Designing a minibinder against dimethyladenosine transferase

Target, dimethyladenosine transferase: MSGSGRVVSSSIVVEAPPEVVFAILADPRQHARIDGSGSVRDTVSGPERLSRGATFGVDMKLAGLPYRISNRVVEFEEGRRIAWRHFGGHRWRYELEPEGDGTRVTESFDYSMYAAPQRLLIEALGFPGRNRRGIEETLRTLKVVAEADGREPVREGGS

Starting binder, 90 residues: EIDIAELIRELLRVFAEIFGGEEIEVDESALDEVADEIIRLLRRVLRYFRRGIDSIPDEDERRAATMAFNKLKAKLKRLEELRRRRRRRR

Co-folded model of the target and the binder:
Amino acid sequence: MSGSGRVVSSSIVVEAPPEVVFAILADPRQHARIDGSGSVRDTVSGPERLSRGATFGVDMKLAGLPYRISNRVVEFEEGRRIAWRHFGGHRWRYELEPEGDGTRVTESFDYSMYAAPQRLLIEALGFPGRNRRGIEETLRTLKVVAEADGREPVREGGS
Amino acid sequence: EIDIAELIRELLRVFAEIFGGEEIEVDESALDEVADEIIRLLRRVLRYFRRGIDSIPDEDERRAATMAFNKLKAKLKRLEELRRRRRRRR
Repeated sequence: MSGSGRVVSSSIVVEAPPEVVFAILADPRQHARIDGSGSVRDTVSGPERLSRGATFGVDMKLAGLPYRISNRVVEFEEGRRIAWRHFGGHRWRYELEPEGDGTRVTESFDYSMYAAPQRLLIEALGFPGRNRRGIEETLRTLKVVAEADGREPVREGGS
Repeated sequence: EIDIAELIRELLRVFAEIFGGEEIEVDESALDEVADEIIRLLRRVLRYFRRGIDSIPDEDERRAATMAFNKLKAKLKRLEELRRRRRRRR
């Protein structure tokens, strides 16, 4: 299903437990650190940890124009899913699925809810291609960060 | 009358209307510095948009896209005119 025209997504396997990965995603001040798009400059407001309905402010830059957005968390399932939106209806979503001793992480830019005028504008601005590249880079950086955080010799279940 | 920043703010309001969302807050102190880049981007957007309209099968959506195109085009023309005047005065 991924890769159909109006959801841009990619996945990576992170060798860390879902709770380690989710903690990074739920910390809004980590978002600029792992952002691969080059558009996220800094988190300027928000709680220390996100939850359903939380808002967080982010300084952004696009085409040389600095601007600020307010994100609202609209999907939240601890250790499994988090998504937010800012202007309009499109969403940034992370989905986590346990895979072996690690986590399969899918990041998506979902603009499937838009009618043709909004889709054309998003596509004319080049966002789908730019966001695909940004997602891939974000996932690679997230893998590095999460695997570093999760490299403790924890208890072994006997496998 | 000649405030490029105000015209760019109006353009962003059109974007917000198209998306049905909240207006975004921009750093207006940077707008004059990026005006040429915004003009180039918007020209590309309008070309892509015009071609895309012809491919919309639903008549109501095609009409909505045409209205959005015309609003963006009007703002671009005004921005280009003001940018040209600013350059001549320098």

The target site has a strand-and-loop edge from L62 to R68, a helix from A116 to L125, and neighbouring loops bearing F87 and Y114. The binder meets it with three helices and their connecting loops. All structures here are computer-generated, and binding effects are predicted from them rather than measured.

Each candidate makes changes to the binder and is compared with the working design, the best so far.

Q: Binder L31, in helix 2, rests on target L65, while R44 has no steady target contact. Are L31V and R44M likely to strengthen binding?

A: No, they probably weaken it greatly, and neither is kept. The candidate cannot be placed reliably on the target. Valine shortens a hydrophobic contact and methionine removes a charge, but their effects cannot be separated.

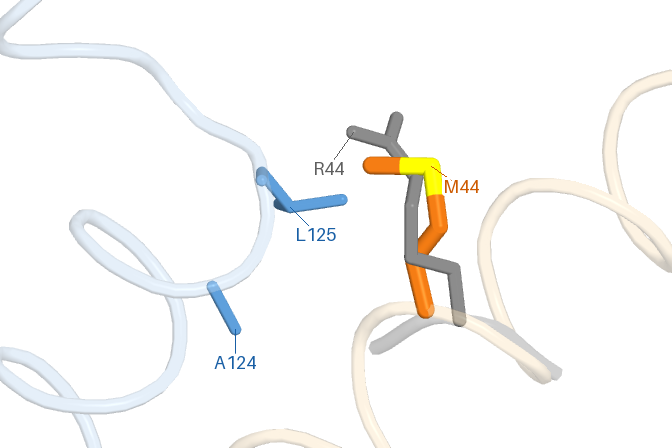
R44M near target A124 and L125, with the old side chain gray, the new one orange and target residues blue. In every panel, a dashed line is a polar contact in that particular model; a bond that most other predictions lack is treated as absent in the text.

Q: Binder loop residue E22 grazes target F87 and G88, and A65 in helix 3 sits against target P117. Do E22Q and A65E cost us anything?

A: Yes, much of the predicted binding is lost, and both are dropped. No dependable binding arrangement emerges. A long, charged glutamate may fit poorly against the proline ring, though E22Q could also contribute.

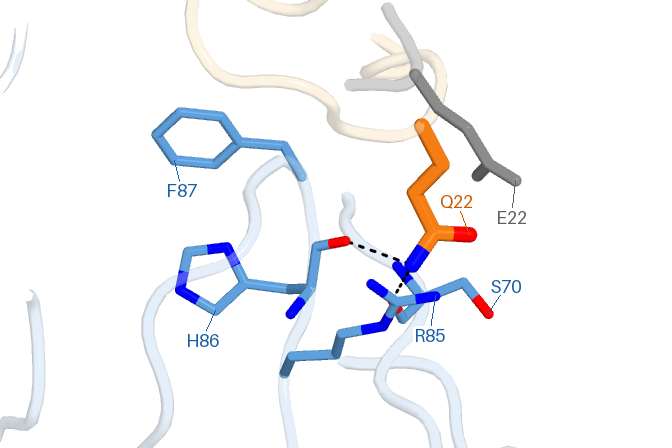
E22Q with target S70, R85, H86 and F87.

Q: Binder L31 and V34, both in helix 2, touch target L65, and V34 also meets target G64. Should L31R and V34I be avoided?

A: As a pair, yes: predicted binding drops sharply. The candidate's position on the target is uncertain. Arginine brings charge to a hydrophobic contact and isoleucine adds bulk near the target backbone, so either could be responsible.

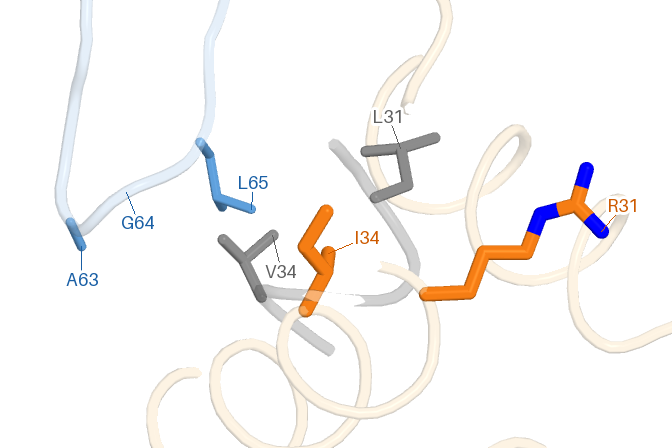
V34I and L31R with target A63, G64 and L65.

Q: In binder helix 3, A64 brushes target P117 and L72 makes no lasting target contact. Are A64G and L72R likely to strengthen binding?

A: No, they probably weaken it greatly, and both are discarded. No reliable complex is modelled. The old contacts explain little, but glycine may loosen the helix, or arginine may disturb the binder's own packing.

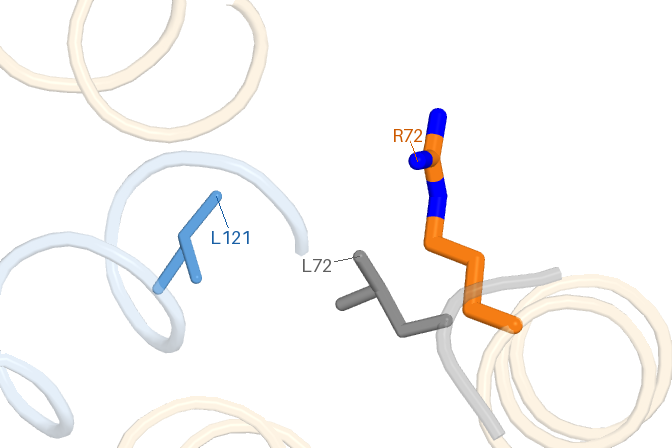
L72R with target L121, in an overlay of the two designs.

Q: Binder loop residue G21 has no steady target contact, while V34 lies against target G64 and L65. Do G21D and V34Y cost us anything?

A: Yes, predicted binding falls, so the working design stays. The binding arrangement is unresolved. Both candidates that enlarge position 34 fare poorly, suggesting limited room, although replacing a flexible loop glycine could matter too.

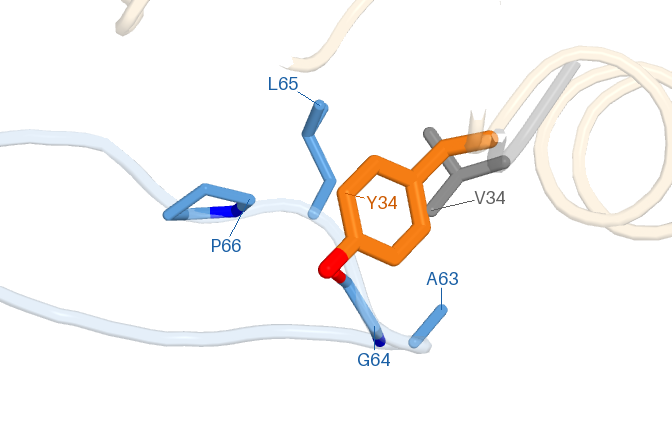
V34Y with target A63, G64, L65 and P66.

Q: Binder E22 only skims target F87 and G88, and R44 holds no consistent target contact. Should E22R and R44K be avoided?

A: Together, yes: predicted binding drops. The candidate has no trustworthy placement, and the sparse original contacts do not explain why. Lysine preserves the charge at 44, so the charge reversal at 22 is a possible cause.

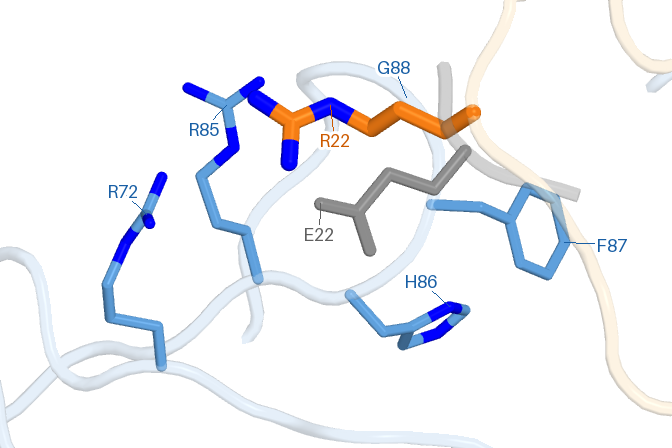
E22R with target R72, R85, H86, F87 and G88.

Q: In the binder's first loop, E22 lightly touches target F87 and G88, and E25 forms a backbone-to-backbone hydrogen bond with target R68. Are E22P and E25L likely to strengthen binding?

A: No, they probably weaken it, and neither is retained. New contacts cannot be assigned with confidence. Leucine could make the same backbone bond but lacks an acidic group to complement target R68. Every replacement of E22 also removes a negative charge, which may matter near the target's arginines.

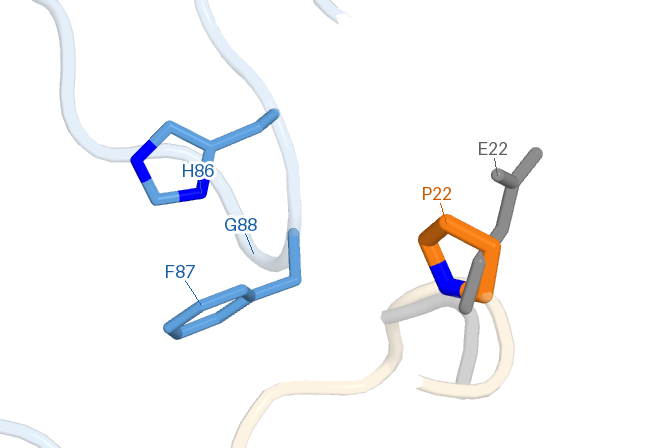
E22P with target H86, F87 and G88.

Q: Binder F19, in helix 1, nestles among target F87, Y114, Q118, L121 and I122, while A65 touches target P117. Do F19L and A65S cost us anything?

A: No, they gain predicted binding, and both enter the working design. Binder L19 keeps those neighbours except I122, and S65 still meets target P117. Binder I18 loses its packing against target Q118, and binder V45 leaves target L125. These losses do not explain the gain. Leucine may fit the hollow more comfortably, but serine could share the credit.

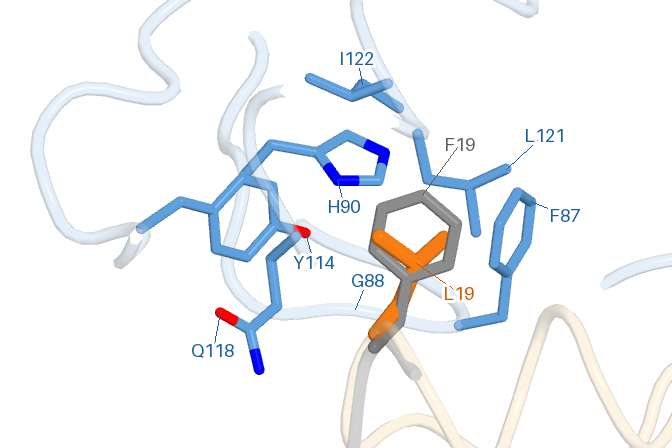
F19L with target F87, G88, H90, Y114, Q118, L121 and I122.

Q: Binder loop residue V26 now only grazes target P66 and Y67, while L31 rests on target L65. Should V26F and L31V be avoided?

A: No, they boost predicted binding, and both are carried forward. Binder F26 lies against target L65 and Y67, V31 retains only a faint touch on target L65, and binder L41 gains target L62. The aromatic ring plausibly takes over the packing that valine gives up. L31V also appeared in the first candidate, so its effect may depend on the accompanying changes.

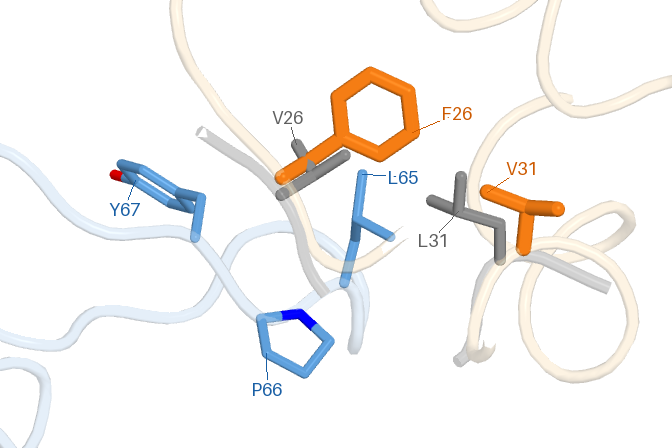
V26F and L31V with target L65, P66 and Y67.

Q: Binder L12, in helix 1, has no steady target contact, and I38, in helix 2, touches target L65. Are L12W and I38Q likely to strengthen binding?

A: Yes, likely, and both join the working design. Binder W12 reaches target L62, L65 and Y67. Binder Q38 still meets target L65 and adds hydrogen bonding to the backbone of target L62 and A63. The large ring probably covers hydrophobic surface while the amide satisfies exposed backbone groups, but neither change is tested alone.

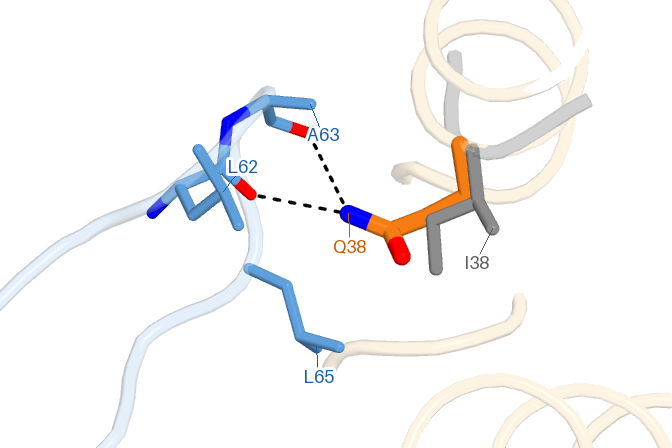
I38Q with target L62, A63 and L65.

Q: Binder I18, in helix 1, touches target P117 and L121 and makes a backbone hydrogen bond to target Q118. Binder L72 has no stable target contact. Do I18V and L72F cost us anything?

A: No cost; predicted binding holds about level, and the working design stays. Binder V18 preserves the old contacts, F72 reaches target L121, and binder F49 gains target P117. However, binder Y48 loses its contact with target L120 and its hydrogen bond to target E123. The gains and losses may cancel.

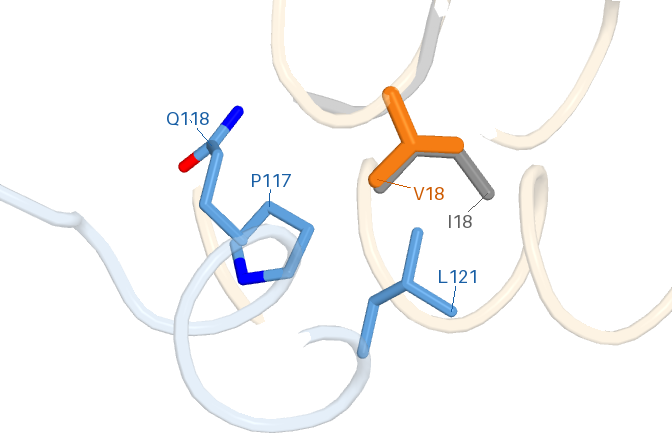
I18V with target P117, Q118 and L121.

Q: In the binder's loops, F26 covers target L65 and Y67, and I56 leans on target A116. Should F26P and I56T be avoided?

A: As a pair, yes: predicted binding drops. Binder P26 keeps target L65 but loses Y67, while T56 leaves target A116 and just brushes R119. The backbone bond from binder I18 to target Q118 also disappears. Both smaller side chains probably give up useful hydrophobic cover.

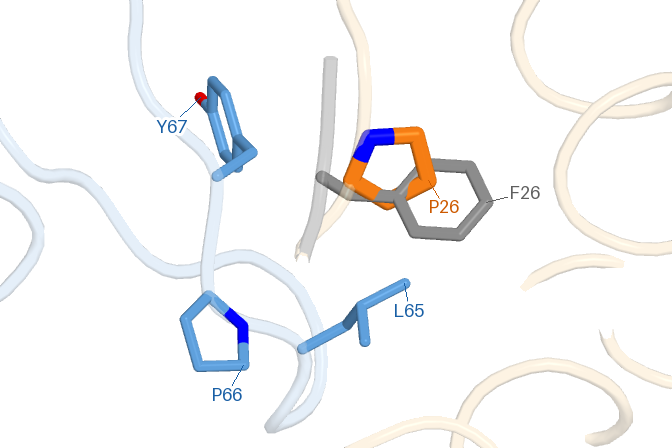
F26P with target L65, P66 and Y67.

Q: Binder L19 sits among target F87, Y114, Q118 and L121, and E37, in helix 2, touches target A63. Are L19S and E37K likely to strengthen binding?

A: No, they probably weaken it greatly, and both are dropped. Binder S19 only skims target G88, Y114, Q118 and L121, while K37 shifts to target L65. Binder W12, F15 and I24 lose target Y67, L121 and F87, respectively. Small, polar serine probably underfills a hollow that either leucine or phenylalanine can occupy, though E37K may add to the loss.

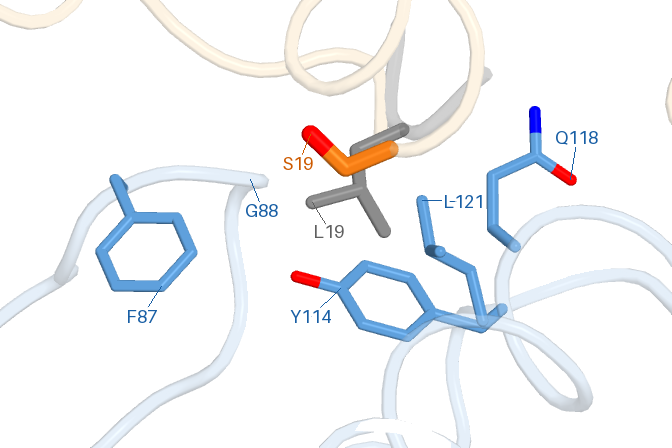
L19S with target F87, G88, Y114, Q118 and L121.

Q: In binder helix 3, E61 touches target A115 and A116 and hydrogen-bonds to the A116 backbone, while S65 meets target P117. Do E61Q and S65L cost us anything?

A: Yes, some predicted binding is lost, and neither is kept. Both new residues touch target P117, but the bond to A116 is gone. Binder Y48 also loses target L120 and its hydrogen bond to E123. Glutamate may better suit the free backbone NH groups at the start of a helix, and leucine may crowd position 65, as glutamate may have earlier.

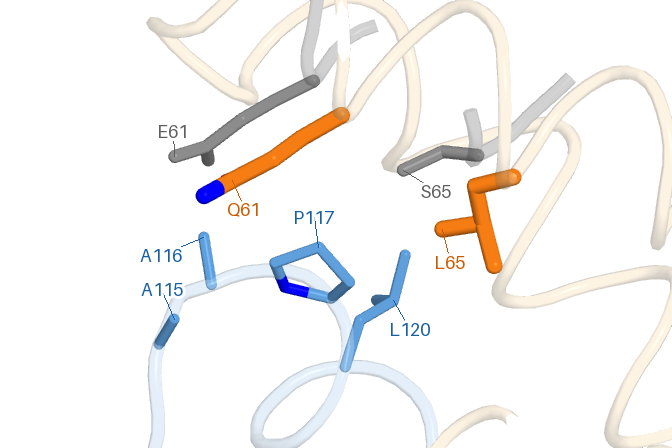
E61Q and S65L with target A115, A116, P117 and L120, in an overlay of the two designs.

Q: Binder F26 lies against target L65 and Y67, and G52, in helix 2, barely reaches target L120. Should F26R and G52L be avoided?

A: Together, yes: predicted binding drops steeply. The candidate cannot be positioned with confidence. Arginine likely suits this hydrophobic patch poorly, and leucine may not fit where glycine sat.

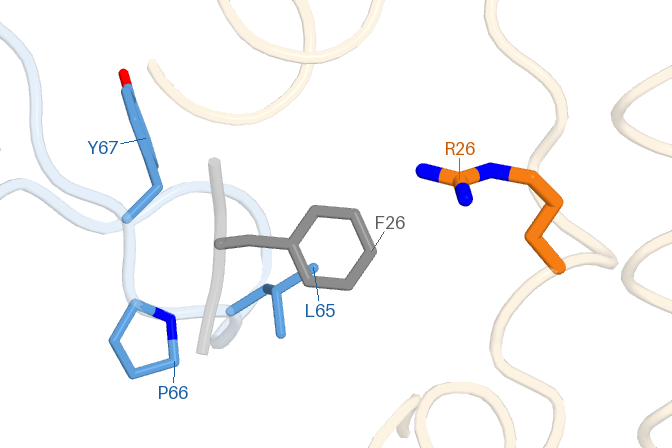
F26R with target L65, P66 and Y67, in an overlay of the two designs.

The best design is the tenth candidate, carrying L12W, F19L, V26F, L31V, I38Q and A65S. It is predicted to bind far better than the start, with a confidently modelled interface.

Final binder: EIDIAELIRELWRVFAEILGGEEIEFDESAVDEVADEQIRLLRRVLRYFRRGIDSIPDEDERRASTMAFNKLKAKLKRLEELRRRRRRRR

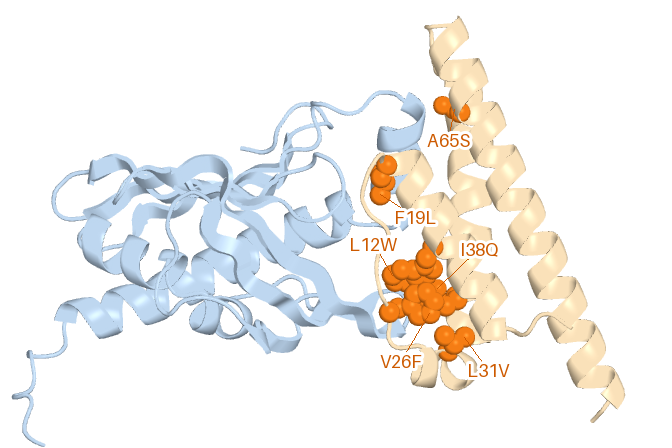
The final complex, with the target pale blue, the binder pale orange and side chains that differ from the start as orange spheres.

Along the target's L62 to R68 edge, the predictions favor aromatic side chains at binder positions 12 and 26, a compact valine at 34 and a hydrogen-bonding glutamine at 38. Binder E25 and D27 pair through their backbones with target R68 and P66.

Around the target helix, they favor leucine at binder position 19, supported by hydrophobic F15, I18, L41, V45, F49 and I56. Binder Y48 and E61 supply hydrogen bonds to target E123 and the A116 backbone, and a small residue at 65 suits target P117.

The predictions argue against a small polar residue at binder position 19, proline or arginine at 26, extra bulk at 34 or 65, and replacing E22. Because changes always came in pairs, each single-position preference remains an inference.